Researcher: The target is a low molecular weight protein-tyrosine-phosphatase from Bacillota, possibly shown as one domain of a longer protein. The binder is a nanobody, a single antibody domain that usually reaches its target through three loops, CDR1 to CDR3. Here are the two chains.

Target: MKILLVCTGNTCRSPMAEGILKRLLPDCDISSAGIATQDGLSASENALLAMSEIGIDISAHKSRRISGDDAQNSDLILCMTRGHKMFFNNVKGNTFTLGEFAGVDEEVSDPYGAELDEYRACRDQLQRLLEIIAEKIKTQE

Starting nanobody: QVQLVESGGGLVQVGGSLRLSCVVSGSVSRMLVMGWYRQAPGKRREMVADIIVGGTTIYAGSVKGRFTISRDNAKKTSYLQMNNVKPEDTGVYYCRLLSRRIYWGQGTQVTVSS

Predicted starting complex, target first:
């Protein structure tokens, strides 16, 4: 199963989400991309620090801009916000926010430009949502 | 082989009600999202409603408050209750399943007459 995680820049939220979900679903093909970014950027320093605190190394991450083929080539697309979801038009019927898929009414706010504590809060929110999502994916086996 | 079979389509008067059913047959390991899509003549296929495992529902704005999607996991069935139908609801209604891949039914015609 191929899962794509999406945020704006692919340097903060979606790299952290990718790291978490890879650990929860090691048998899935998990990647991330950004709607408005350029290729090859590193994850932000605060994202790296926040993730290292829970034993996940995302230092090899390089940003990627979303391509026209990503919707077609993905089985599931998980977005941080409704704004990201609207970018895809859900034409294939495979695009949801993390909150929608988890069954909770929340979006994942952008920590860009904030201090490490904001990145920790974002990481903890992502962990909680992705644990719910991973259990839904596994229990359908 | 996974197959989706729609039923319940037909002719309905404006303001009336209709209930569509979709039964999933075959071995399916993951029923993550069941949904209903529709296509009017000369139009693109559009989402009508989705129901996610766990019960969360999503509706197109044009049907919110009038249509209700539900699922029965034990029967591997989704339902679309269509109330207060309008002429613009006319079209072919397709059942869709998101599992390890996307599966589509063959469609059922709904025609709203004035």
């Amino acid at each position: 199963m191929k899962i794509l995680l999406v945020c704006t820049g692919n340097t903060c939220r979606s790299p952290m989400a990718e790291g978490i979900l890879k650990r929860l679903l090691p048998d899935c093909d998990i990647s991330s991309a950004g709607i408005a970014t350029q290729d090859g950027l590193s994850a932000s320093e605060n994202a790296l620090l926040a993730m290292s605190e829970i034993g996940i190394d995302i230092s090899a991450h390089k940003s990627r801009r979303i391509s026209g083929d990503d919707a077609q080539n993905s089985d599931l697309i998980l977005c941080m916000t409704r704004g990201h979801k609207m970018f895809f038009n859900n034409v294939k019927g495979n695009t949801f926010t993390l909150g929608e898929f988890a069954g909770v009414d929340e979006e994942v706010s952008d920590p860009y430009g904030a201090e490490l504590d904001e990145y920790r809060a974002c990481r903890d929110q992502l962990q909680r949502l992705l644990e719910i999502i991973a259990e839904k994916i596994k229990t359908q086996e | 082989q996974v197959q989706l079979v729609e039923s319940g389509g037909g002719l309905v008067q404006v303001g009336g009600s209709l209930r569509l059913s979709c039964v999933v047959s075959g071995s399916v390991s993951r029923m993550l999202v069941m949904g209903w899509y529709r296509q009017a003549p000369g139009k693109r296929r559009e989402m009508v409603a989705d129901i996610i495992v766990g019960g969360t529902t999503i509706y197109a704005g044009s049907v919110k408050g009038r249509f209700t999607i539900s699922r029965d996991n034990a029967k591997k069935t989704s339902y679309l209750q269509m109330n207060n139908v309008k002429p613009e609801d006319t079209g072919v209604y397709y059942c869709r399943l998101l599992s390890r891949r996307i599966y589509w039914g063959q469609g059922t015609q709904v025609t709203v007459s004035s």

How does the starting design sit on the phosphatase?

Modeller: The model gives it no placement worth trusting, so there are no starting contacts to describe. Everything here, poses and outcomes alike, is computed; nothing has been measured at the bench. Residues are counted straight along each chain, not by an antibody scheme.

Researcher: The first mutant has two substitutions: leucine in place of Ile58 in CDR2 and histidine in place of Arg96 in CDR3. Does it bind more tightly than the starting design?

Modeller: Yes, it is predicted to bind far more tightly, and it becomes the incumbent. A dependable pose now appears. The binder's Leu58 lies against the target's Phe96 and Glu100, while the side chain of His96 hydrogen-bonds to the backbone of the target's Gly93 and rests on that glycine. A greasy side chain beside Phe96 is sensible chemistry, but the two substitutions arrive together, so neither can claim the gain.

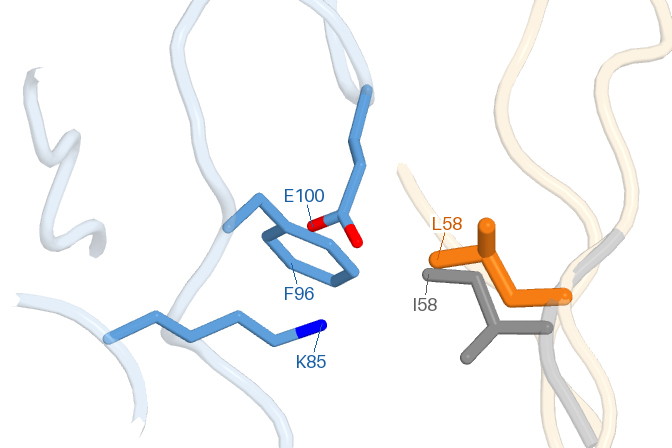
Leucine in place of Ile58, near the target's Lys85, Phe96 and Glu100; the old side chain is gray, the new one orange and the target blue. In every panel, a dashed line is a polar contact in that particular model; some don't hold up in repeat predictions, and the text doesn't count them.

Researcher: Next is isoleucine in place of Leu32, in CDR1. Does that strengthen binding?

Modeller: No, predicted binding gets much weaker, and the incumbent stays. Leu32 sits against the target's Met1 and Ile137, and with isoleucine the model loses its trustworthy pose. Both side chains are greasy and similar in size, so the contacts don't explain so large a drop.

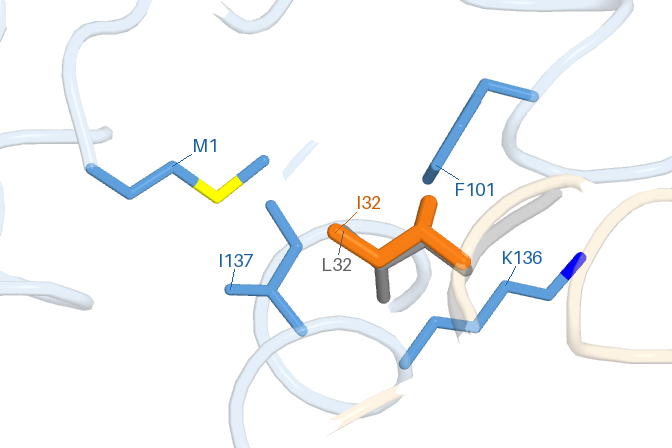
Isoleucine in place of Leu32, laid onto the earlier design's pose, with the target's Met1, Phe101, Lys136 and Ile137.

Researcher: Would tyrosine in place of Arg30, also in CDR1, disrupt binding?

Modeller: Yes, the model expects severe disruption, so the incumbent stays. Arg30 only grazes the target's Ile137, Thr139, Gln140 and Glu141. Tyr30 makes fuller contact with Thr139 and Gln140, but the binder's Leu32 loses its hold on Met1. A likely reason is that the bulky ring gains less at the edge than the loop gives up nearby.

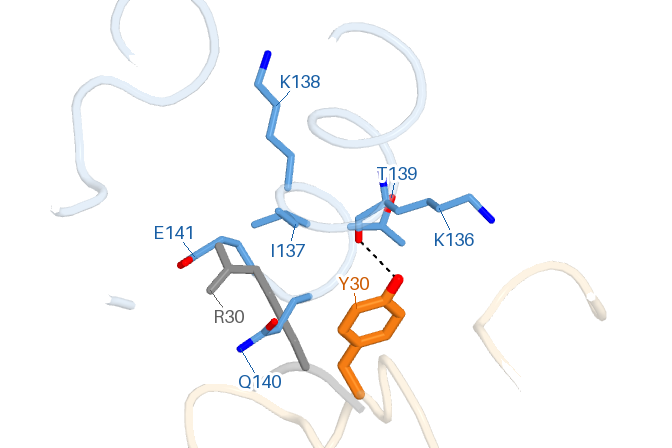
Tyrosine in place of Arg30, with target residues Lys136 to Glu141.

Researcher: Another mutant puts asparagine in place of Arg30 and leucine in place of Ile52, which is in CDR2. Does it bind more tightly than the incumbent?

Modeller: No; predicted binding is weaker, and neither substitution is kept. The side chain of Asn30 does gain hydrogen bonds to the backbone of the target's Lys136 and Ile137. Against that, Ile52 touches both Phe96 and Phe101, whereas Leu52 keeps only Phe101. Elsewhere, the binder's Tyr37 loses a hydrogen bond to Asn90, and the backbone of Val53 loses one to Lys136. The losses plausibly outweigh the gain, though the pair cannot be split.

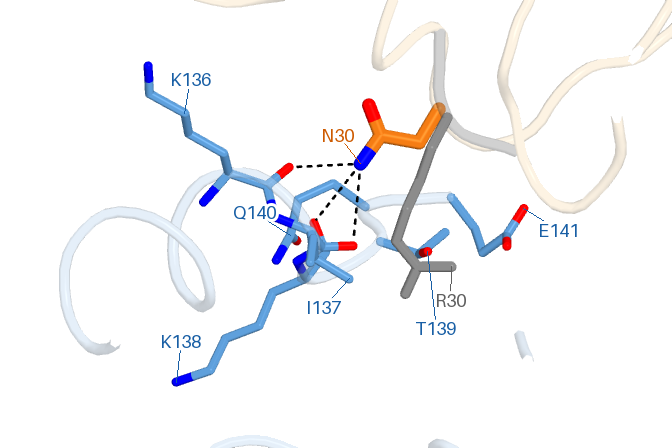
Asparagine in place of Arg30, with target residues Lys136 to Glu141.

Researcher: What about tryptophan in place of Leu32 together with phenylalanine in place of Ser99, in CDR3? Does the pair strengthen binding?

Modeller: No, binding is predicted to be much weaker, and the incumbent stands. Leu32 fits against Met1 and Ile137, while Ser99 only brushes Met1. With both large rings in place, no reliable pose remains. Too much bulk near Met1 is a reasonable suspicion, but which ring does the harm is unknown.

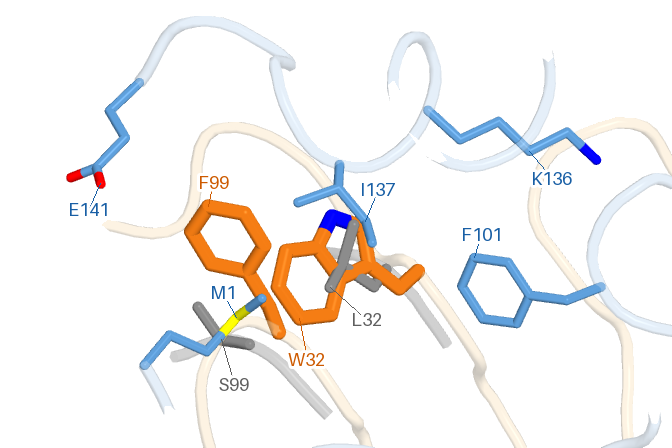
Tryptophan in place of Leu32 and phenylalanine in place of Ser99, with the target's Met1, Phe101, Lys136, Ile137 and Glu141.

Researcher: Would isoleucine in place of Leu32, this time joined by asparagine in place of Thr56 in CDR2, disrupt binding?

Modeller: No, it is predicted to enhance binding, and this mutant becomes the incumbent. Ile32 keeps Met1 and Ile137 and adds Phe101. Thr56 barely reaches Glu100 and Gly103; the side chain of Asn56 hydrogen-bonds to the backbone of Glu100 and Phe101 and to Lys136, and it lies against Gly103. The binder's Val33, Ile52 and Leu98 also pick up contacts, with Phe101, Lys136 and Met1 respectively. Since isoleucine alone fares badly on the same background, the benefit seems to depend on Asn56, perhaps through its added hydrogen bonds. Asparagine without isoleucine is untested.

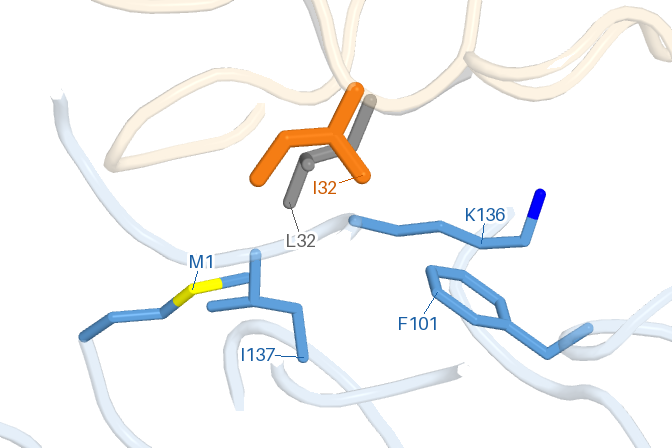
Isoleucine in place of Leu32, with the target's Met1, Phe101, Lys136 and Ile137.

Researcher: Now glutamate in place of Ile32 and tyrosine in place of Ile52. Does this mutant bind more tightly than the incumbent?

Modeller: No; predicted binding is far weaker, and the incumbent is unchanged. Ile32 touches Met1, Phe101 and Ile137, and Ile52 touches Phe96, Phe101 and Lys136. The mutant has no dependable pose. Glutamate's charge is probably unwelcome among those greasy target residues, though tyrosine's share of the damage can't be separated.

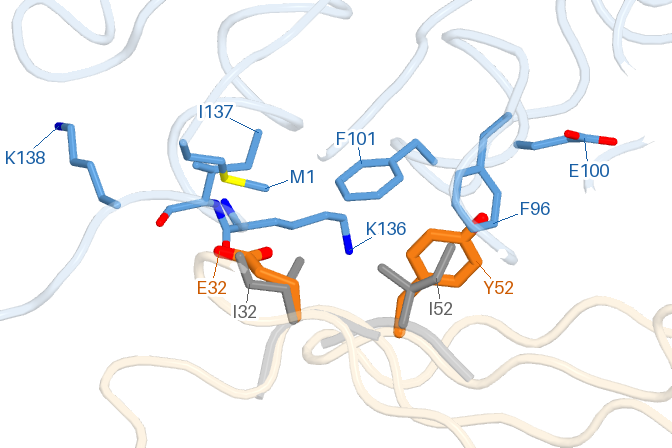
Tyrosine in place of Ile52 and glutamate in place of Ile32, laid onto the earlier design's pose, around the target's Met1, Phe96, Glu100, Phe101 and Lys136 to Lys138.

Researcher: Aspartate in place of Gly54, in CDR2, would sit beside the target's Lys136. Does it strengthen binding?

Modeller: No, the prediction is much weaker binding, so Gly54 stays. Gly54 hardly meets Lys136, and Asp54 does form a salt bridge with it. But the backbone of Val53 loses its hydrogen bond to Lys136, and Asn56 loses both its hydrogen bond to the backbone of Phe101 and its contact with Gly103. The new charge pair apparently doesn't repay the bonds lost around it.

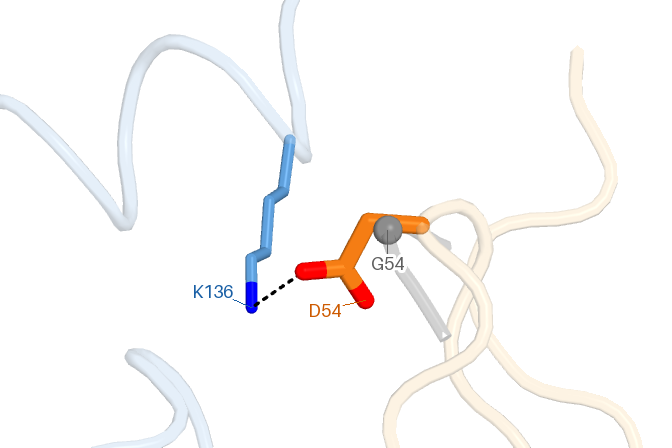
Aspartate in place of Gly54, beside the target's Lys136.

Researcher: Would tryptophan in place of Leu58 disrupt binding?

Modeller: Yes, badly, according to the model, and Leu58 is retained. Leu58 touches Phe96 and Glu100. Trp58 stays against Glu100 and adds a side-chain hydrogen bond to its backbone, yet it no longer rests on Phe96. The larger ring system is probably too big to settle where leucine does.

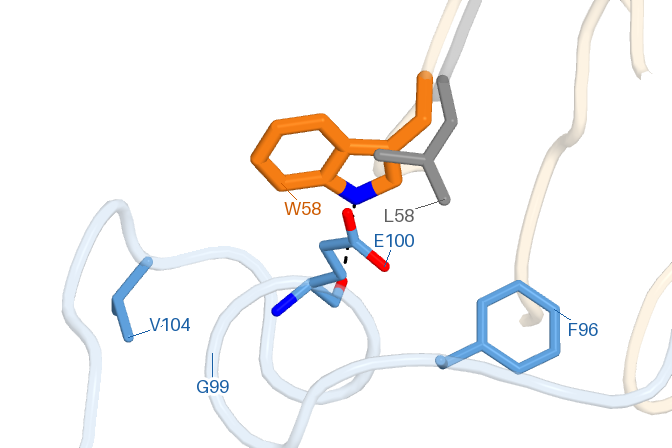
Tryptophan in place of Leu58, with the target's Phe96, Gly99, Glu100 and Val104.

Researcher: Consider glutamate in place of Asp50, in CDR2, with aspartate in place of Arg100, in CDR3. Does that bind more tightly than the incumbent?

Modeller: No; binding is predicted to be much weaker, and both substitutions are dropped. Asp50 lies against Phe96, and Arg100 lightly touches Met1, Asp75 and Thr139. The mutant has no pose to rely on. Reversing the charge near the target's acidic Asp75 may contribute, but the longer acid at position 50 could matter as well.

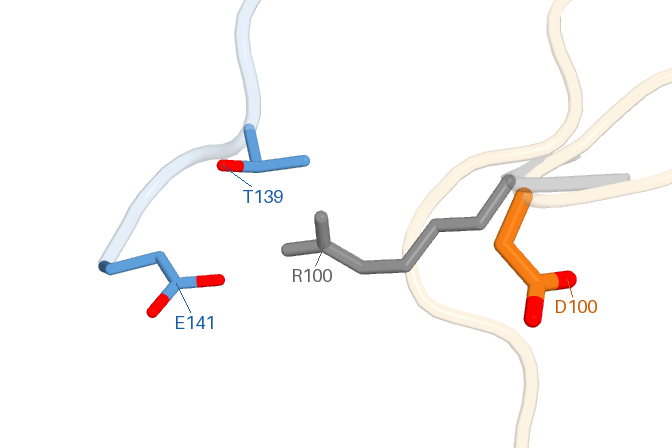
Aspartate in place of Arg100, laid onto the earlier design's pose, with the target's Thr139 and Glu141.

Researcher: Does putting leucine in place of both Ile32 and Ile52 strengthen binding?

Modeller: No, predicted binding gets weaker, and the isoleucines remain. Leu32 keeps Met1 and Ile137 but loses Phe101; Leu52 keeps Phe101 but loses Phe96 and Lys136. The binder's Val33 also leaves Phe101, Leu98 leaves Met1, and Asn56 drops its hydrogen bond to the backbone of Phe101. Greasiness is preserved, so side-chain shape is the likelier issue, with the blame unassigned between the two.

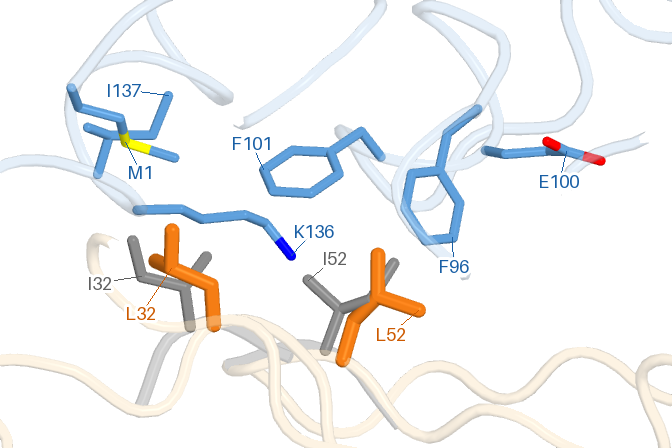
Leucine in place of Ile32 and of Ile52, with the target's Met1, Phe96, Glu100, Phe101, Lys136 and Ile137.

Researcher: Would threonine in place of Ile102, in CDR3, disrupt binding?

Modeller: Yes, the model expects weaker binding, and Ile102 is kept. Ile102 nestles against the target's Asp75, Lys92 and Asn94, while Thr102 only skims Asp75. Asn56 also loses its hydrogen bond to the backbone of Phe101. Threonine is smaller and more polar, which probably costs contact here.

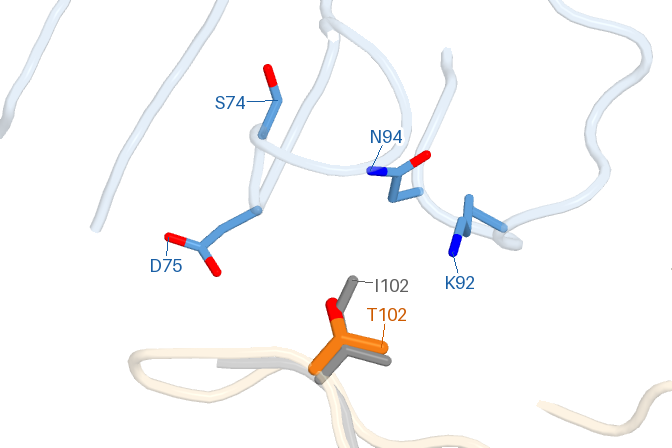
Threonine in place of Ile102, with the target's Ser74, Asp75, Lys92 and Asn94.

Researcher: Back to CDR1, with lysine in place of Arg30. Does this mutant bind more tightly than the incumbent?

Modeller: Yes, it is predicted to bind more tightly, and it takes over as the incumbent. In the preceding incumbent, the side chain of Arg30 hydrogen-bonds to the backbone of Lys136; Lys30 does so with the backbone of both Glu135 and Lys136. The positive charge is kept, and the additional hydrogen bond is a plausible source of the gain.

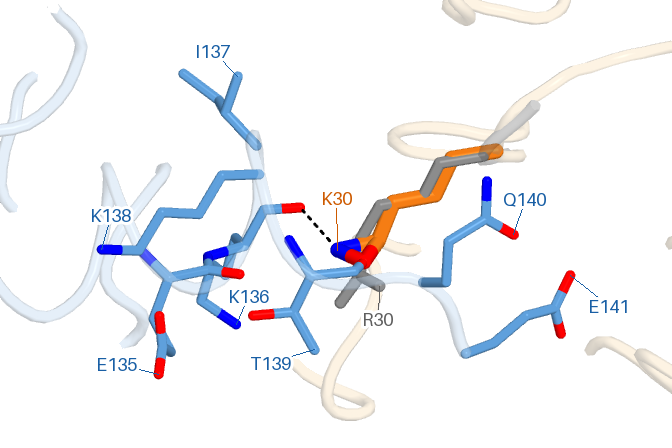
Lysine in place of Arg30, with target residues Glu135 to Glu141.

Researcher: Does arginine in place of Leu58, paired with aspartate in place of Arg101 in CDR3, strengthen binding?

Modeller: No, binding is predicted to be far weaker, and the incumbent stays. Leu58 covers Phe96 and Glu100, and Arg101 just touches Asp75. Neither new side chain has a pose to trust. Swapping a greasy side chain for a charged one beside Phe96 is a likely problem, but the change at position 101 may also hurt.

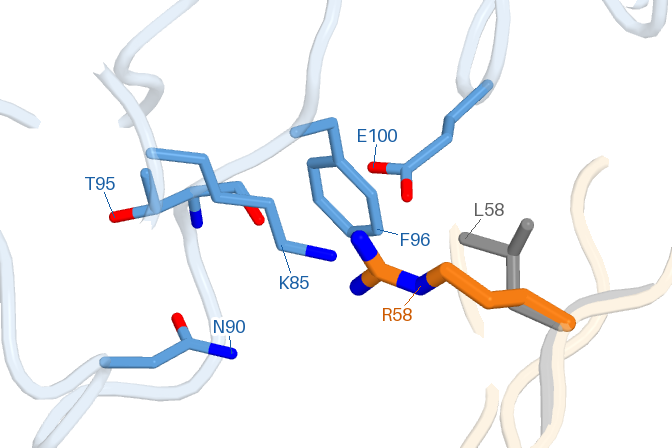
Arginine in place of Leu58, laid onto the earlier design's pose, with the target's Lys85, Asn90, Thr95, Phe96 and Glu100.

Researcher: Would histidine in place of Asn56, with asparagine in place of Leu58, disrupt binding?

Modeller: Yes, severely, in the model's view, and neither is adopted. His56 still touches Gly103 but loses Asn56's hydrogen bonds to Lys136 and to the backbone of Glu100 and Phe101. Asn58 barely meets Glu100 and abandons Phe96, as do the binder's Asp50 and Ile52. His96 gains a hydrogen bond to the backbone of Lys92, which evidently doesn't compensate. Loss of hydrogen bonds and of greasy contact fits the result, without dividing the blame.

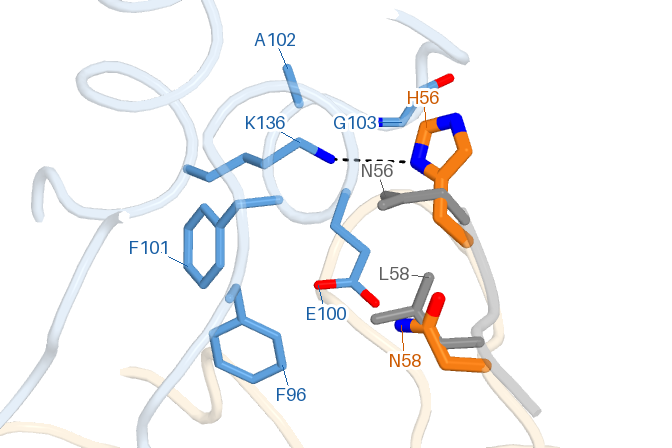
Histidine in place of Asn56 and asparagine in place of Leu58, with the target's Phe96, Glu100 to Gly103 and Lys136.

Researcher: Which design stands as the best overall?

Modeller: The mutant with Lys30 does. Relative to the start it carries Lys30, Ile32, Asn56, Leu58 and His96, and it is predicted to bind far more tightly, with a confident interface.

Best design: QVQLVESGGGLVQVGGSLRLSCVVSGSVSKMIVMGWYRQAPGKRREMVADIIVGGNTLYAGSVKGRFTISRDNAKKTSYLQMNNVKPEDTGVYYCHLLSRRIYWGQGTQVTVSS

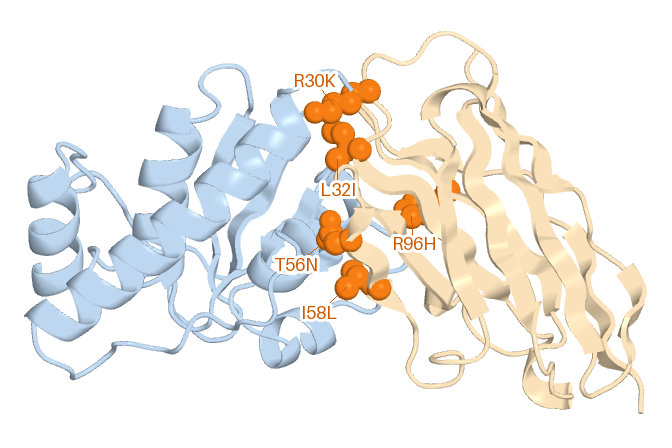
The whole final complex, with the target pale blue, the binder pale orange and the side chains that differ from the start as orange spheres.

Researcher: So what does this target want from a binder?

Modeller: The predictions favor a greasy centre with well-placed hydrogen bonds around it. CDR2 carries much of it. Position 58 wants leucine against Phe96: tryptophan alone fails, and arginine and asparagine fail in pairs. Position 52 favors isoleucine, touching Phe96, Phe101 and Lys136, though its alternatives are tested only in pairs. Position 56 suits asparagine, which bonds to Lys136 and the backbone of Glu100 and Phe101. Gly54 is best left alone; a salt bridge there doesn't rescue binding.

In CDR1, position 30 favors a long, positive side chain, lysine over arginine. Position 32 wants a medium-sized greasy one, but the choice depends on its surroundings: isoleucine does well only alongside Asn56. In CDR3, Ile102 should stay greasy to cover Asp75, Lys92 and Asn94, while His96 bonds to the backbone of Gly93, its own contribution unproven. Tyr37 and Trp104, from the framework, support that same loop of the target.

What to avoid is charge or excess bulk against the greasy patch, and any new contact that costs established ones.